Student: The target is an HTH Mu-type domain-containing protein from Pseudoalteromonas, or possibly one domain of it: MTQKARLQEIITGPEYWTLEEICNASETIFHKKDTPAAMSARWREIVDGPNLTKLKRVRKGTKNLWEYRIQAEPANDD

The starting binder is a nanobody: EVQLLESGGGEVQPGGSLRLSCAASGFTLSNYFSSWYRQAPGKQREWVSTISRGGYTTYAESVKGRFTISRDNAKNTLYLQMSSLRAEDTAVYYCATIRYYKSSGTLQVDTYWGQGTLVTVKP

Where does it sit?

Tutor: Against the target's helical residues E9, I10, E21, A25 and T28 to F30, and loop residues including M1, T12, E15, W17 and H31. All structures and binding effects here are computed rather than measured. Numbering runs sequentially along each chain, without an antibody scheme.

Student: Give a verdict on the binder change R to H at position 53: tighter, looser or the same?

Tutor: About the same, by prediction, so the starting design stays. In CDR2, arginine hydrogen-bonds to the target backbone at E9, I10 and T12. Histidine keeps only the E9 bond but also rests against that residue, which may compensate.

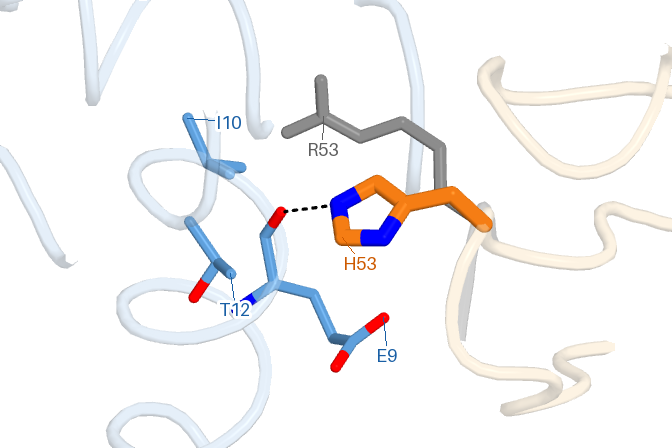
R to H at position 53, with the old side chain gray, the new one orange, and target E9, I10 and T12 blue. In every panel, a dashed line is a polar contact in that particular model; the text goes by what most predictions agree on, which may be fewer bonds.

Student: What's the likely effect of K to N at position 102?

Tutor: Likely a loss in predicted binding. This CDR3 lysine forms a salt bridge with target E67, despite lying near the positive R57 and R59. Neutral asparagine only grazes target E15, suggesting the bridge outweighs the repulsion here.

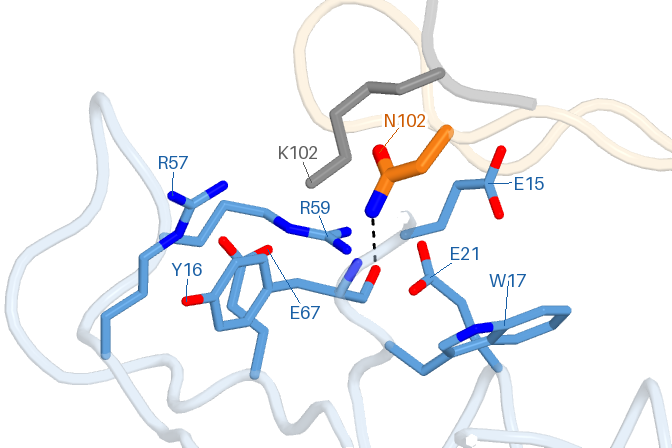
K to N at position 102, with target E15, R57, R59 and E67.

Student: How would R to S at position 53, with G to S at position 55, affect engagement?

Tutor: It weakens modelled engagement. Serine at 53 seems too short to reach the target backbone as arginine does. Position 55 has no lasting contact either way, though losing glycine could affect the loop.

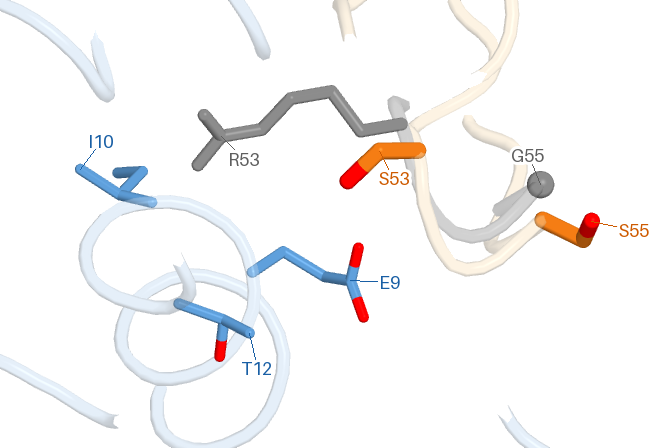
R to S at position 53 and G to S at position 55, with target E9, I10 and T12.

Student: Does F to R at position 33, with Y to V at position 100, help or hurt?

Tutor: It hurts predicted binding badly. Binder F33 in CDR1 lies against target E9, I29 and F30, while Y100 in CDR3 covers target W17, A25 and I29. The candidate cannot be placed reliably, so its contacts are unknown, but both rings over this largely hydrophobic patch are gone.

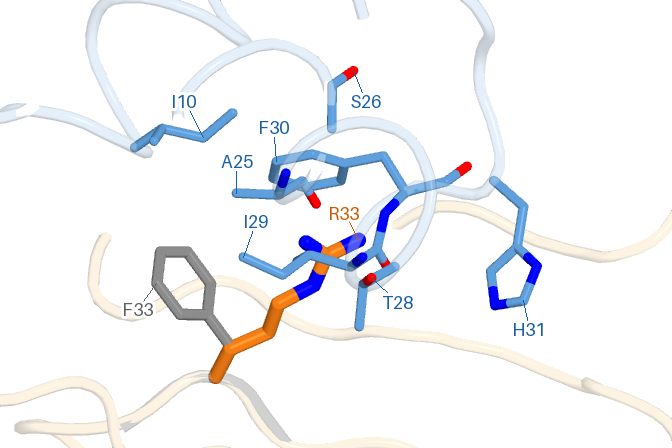
F to R at position 33, overlaid on the earlier design's pose, with target I10, I29 and F30.

Student: Tighter, looser or the same for Y to V at position 56?

Tutor: Predicted tighter, making this the best design so far. Valine in CDR2 touches target M1 and E9 as tyrosine did, so the ring appears dispensable. Other contacts shift: target F30 trades binder F33 and S52 for T58, and binder I98 gains target T28.

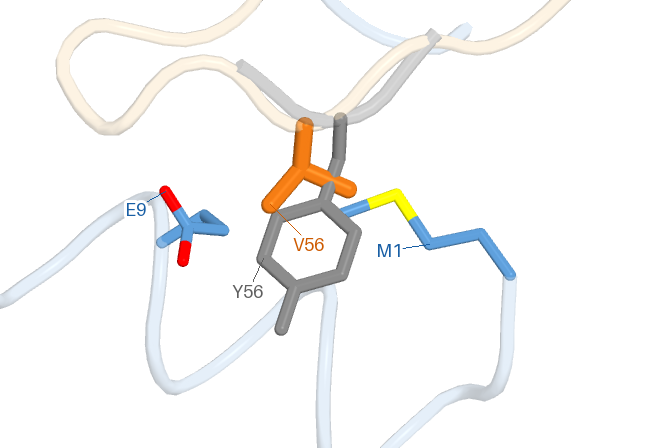
Y to V at position 56, with target M1 and E9.

Student: What should I expect from S to T at position 52?

Tutor: A predicted gain, and it is carried forward. Threonine preserves this CDR2 position's hydrogen bond to target E9 and adds contact with F30, plausibly through its extra methyl group.

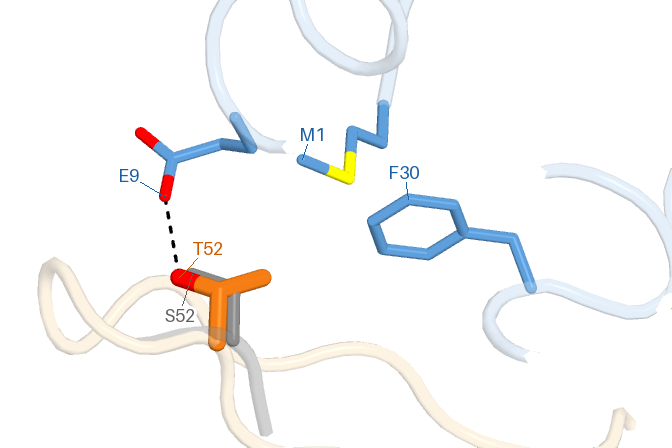
S to T at position 52, with target M1, E9 and F30.

Student: How would F to V at position 33 alter engagement?

Tutor: It greatly weakens modelled engagement. Valine still touches target E9 and I29, but binder T50 loses its hydrogen bond to the I29 backbone, among other shifts. The ring's bulk may keep its neighbours seated.

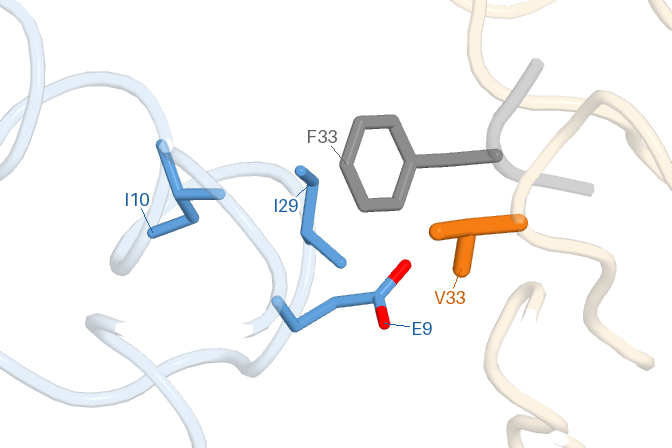
F to V at position 33, with target E9, I10 and I29.

Student: Does R to K at position 53, with L to T at position 107, help or hurt?

Tutor: It hurts greatly in the prediction. Lysine keeps the bond to target T12 but loses the I10 bond and the E15 salt bridge that arginine now makes. In CDR3, leucine lies against target E15, W17 and E21; threonine trades some of that packing for hydrogen bonds to Y16 and E21. Either change could be responsible.

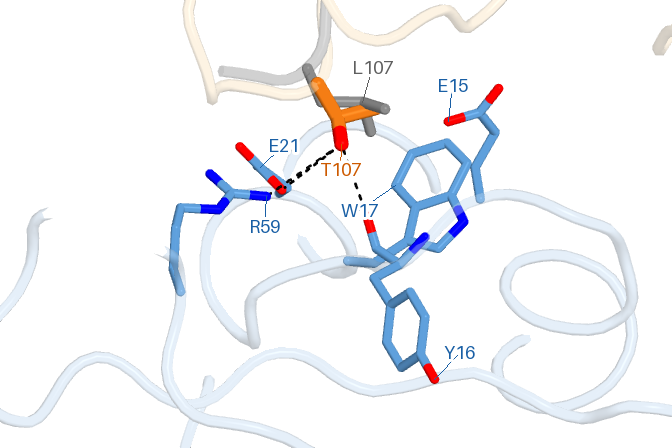
L to T at position 107, with target E15, Y16, W17 and E21.

Student: Your verdict on R to Y at position 53, T to S at position 58 and Y to W at position 100?

Tutor: Predicted much looser. Of arginine's contacts, tyrosine retains only the target T12 bond. Serine in CDR2 merely brushes target F30, which threonine rested on, and tryptophan loses target A25. The blame cannot be divided.

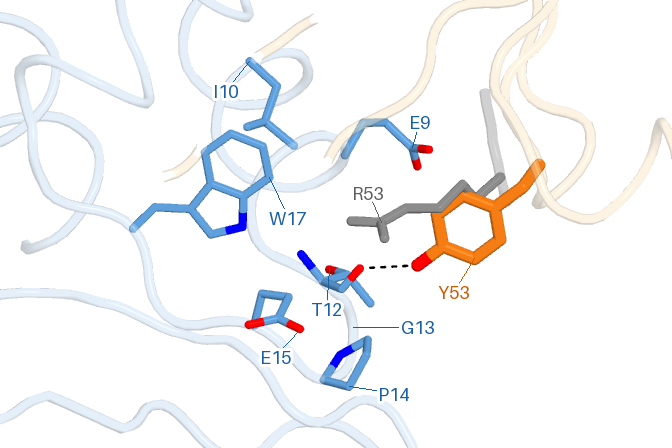
R to Y at position 53, with target I10, T12 and E15.

Student: What's the likely effect of L to P at position 107?

Tutor: A large predicted loss. Contact with target E15 disappears, as does the hydrogen bond from the binder backbone to target E21. Proline has no backbone NH to donate, which probably contributes.

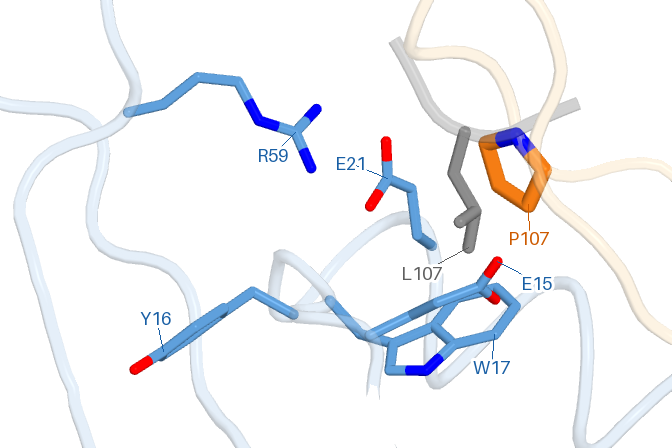
L to P at position 107, with target E15, W17 and E21.

Student: How would L to Y at position 107 affect engagement?

Tutor: It weakens computed engagement. Tyrosine keeps leucine's contacts and adds target Y16, but binder Y100 loses target A25, and binder K102 loses its salt bridge. The larger ring may displace the rest of CDR3.

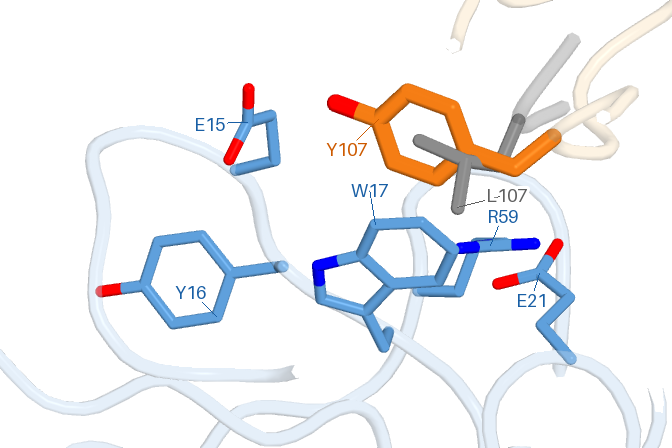
L to Y at position 107, with target E15, Y16, W17 and E21.

Student: Does T to V at position 52 help or hurt?

Tutor: It hurts predicted binding severely. Valine has nearly threonine's shape and still meets target E9 and F30, but cannot hydrogen-bond to E9 through its side chain. That points to the hydroxyl as the important feature.

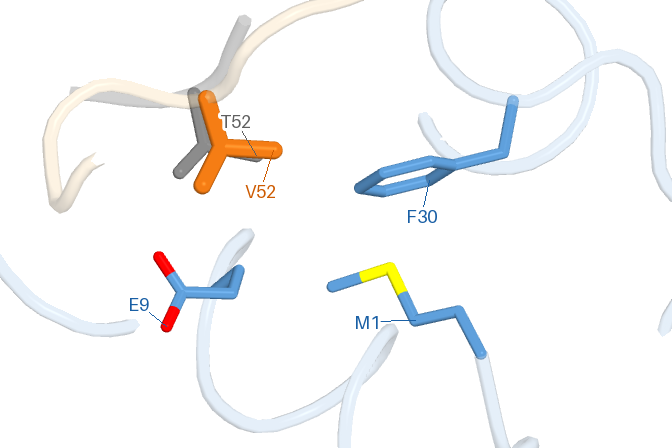
T to V at position 52, with target M1, E9 and F30.

Student: Tighter, looser or the same for S to R at position 30 with Y to V at position 101?

Tutor: Predicted tighter, so both join the best design so far. Neither position, in CDR1 and CDR3 respectively, has steady contact with the target before or after, so the contacts don't explain the gain.

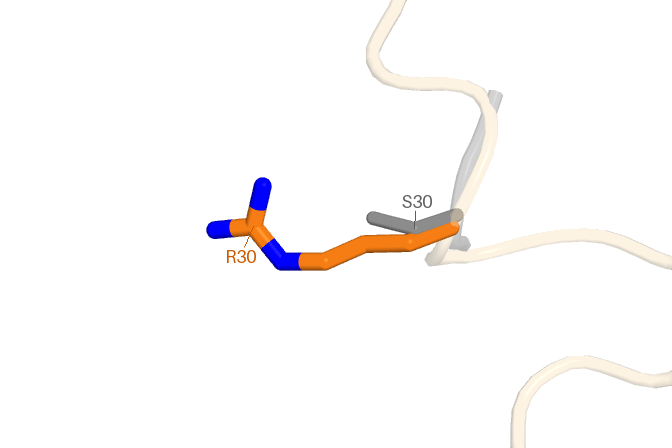
S to R at position 30, with no target residue close enough to show.

Student: What's likely from R to S at position 53 with V to I at position 109?

Tutor: A large loss in computed binding. Serine gives up the bonds to target I10 and T12. In CDR3, valine only skims target T28, whereas isoleucine settles against A25. Both candidates with serine at 53 fare poorly, though neither isolates it.

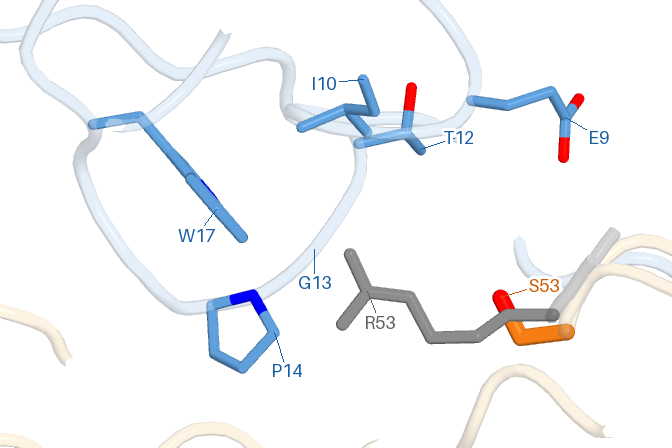
R to S at position 53, with target E9, I10 and T12.

Student: How would T to S at position 106 change engagement?

Tutor: It leaves modelled engagement about the same, and threonine stays. Both residues hardly reach target E21 and R59 from CDR3, so the methyl group seems to contribute little.

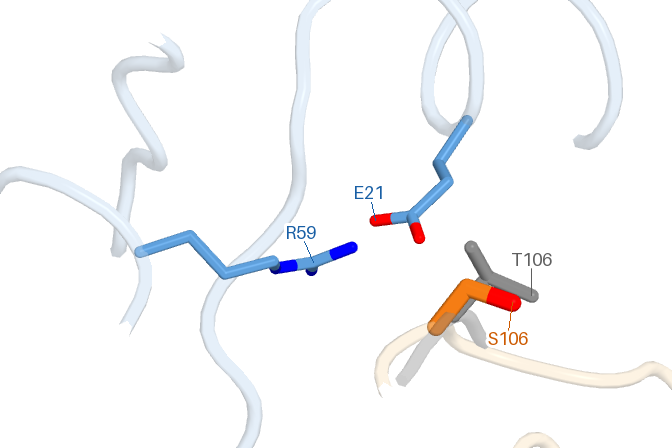
T to S at position 106, with target E21 and R59.

Student: On the best design so far, does L to P at position 107 help or hurt?

Tutor: Again it hurts predicted binding badly. Proline still touches target E21 but loses the hydrogen bond to it, along with E15 and W17 contact. Binder Y100 also comes away from target A25 and I29.

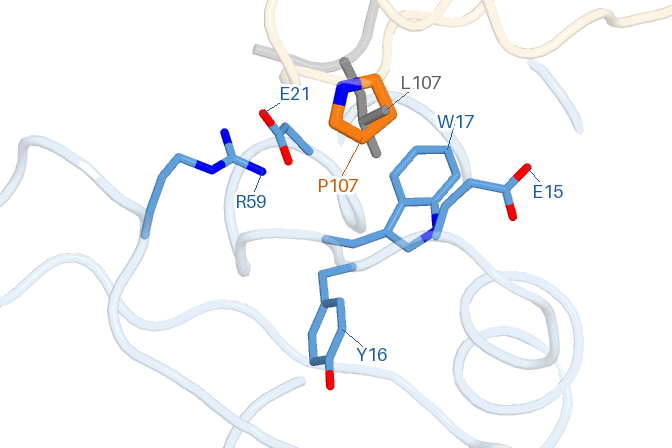
L to P at position 107, with target E15, W17 and E21.

Student: Your verdict on T to S at position 52 with V to G at position 56?

Tutor: Predicted far looser. Serine keeps the contacts with target E9 and F30, while glycine loses nearly all of valine's hold on M1 and E9. That lost packing is a plausible cause, but this candidate also reverses the earlier gain at 52.

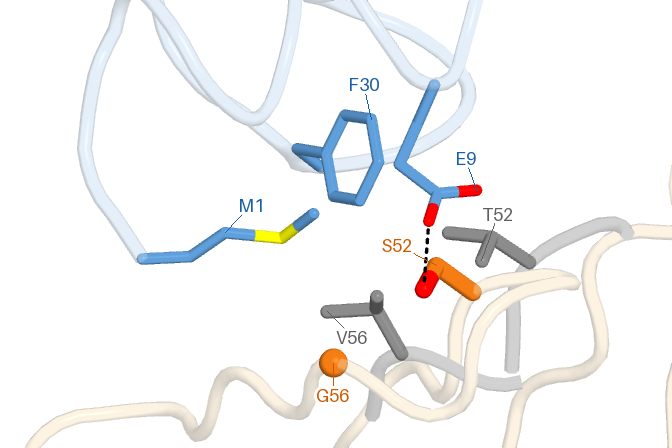
T to S at position 52 and V to G at position 56, with target M1, E9 and F30.

Student: What's the likely effect of Y to V at position 32, T to A at position 58 and K to M at position 102?

Tutor: A predicted gain, and all three are kept. Position 32 in CDR1 has no stable contact either way. Alanine retains target F30 but drops M1. Lysine by now lacks its bridge to target E67 yet remains near R59, so methionine, which just brushes target Y16 and R59, may relieve repulsion at little cost. No single change can be credited.

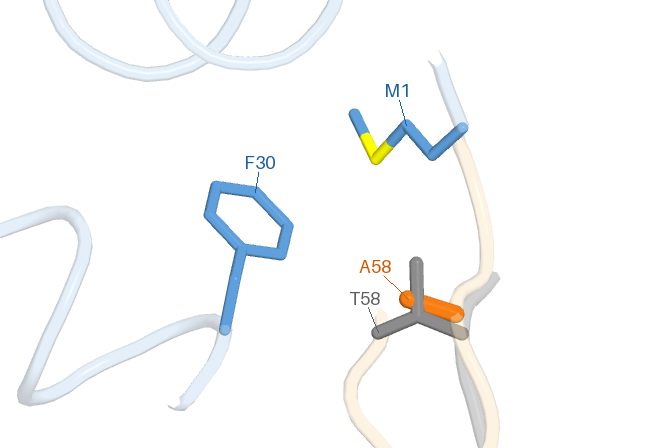
T to A at position 58, with target M1 and F30.

Student: Which design is best overall?

Tutor: That candidate, predicted to bind far better than the start: EVQLLESGGGEVQPGGSLRLSCAASGFTLRNVFSSWYRQAPGKQREWVSTITRGGVTAYAESVKGRFTISRDNAKNTLYLQMSSLRAEDTAVYYCATIRYVMSSGTLQVDTYWGQGTLVTVKP

It carries R30, V32, T52, V56, A58, V101 and M102.

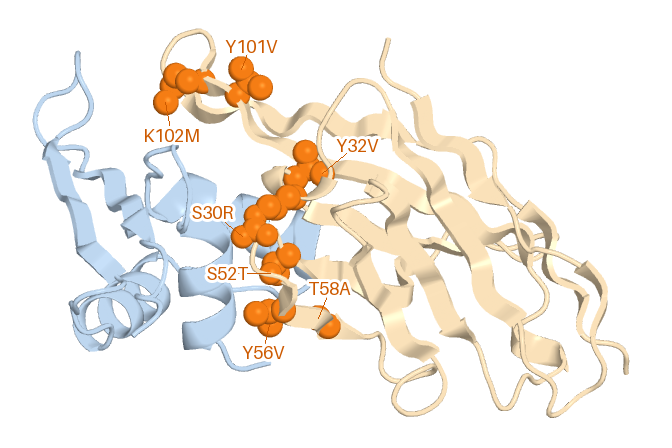
The final complex, with the target pale blue, the binder pale orange, and side chains that differ from the start as orange spheres.

Student: So what does this target want from a binder?

Tutor: Around target E9, I29 and F30, the predictions favor an aromatic ring at binder position 33, threonine's hydroxyl and methyl at 52, and compact valine at 56. Arginine at 53 reaches the target backbone, with histidine about as good where tried. Binder Y100 and L107 cover target W17, and the backbone of 107 bonds to target E21. The binder's framework residues Y37 and W47 meet target H31, though no candidate tests them.

The predictions disfavor shrinking 33, removing the hydroxyl at 52, and putting proline or tyrosine at 107. Serine at 53, glycine at 56 and replacements at 100 also look unfavorable, but appear only alongside other changes. A positive charge at 102 seems worthwhile only when it reaches target E67.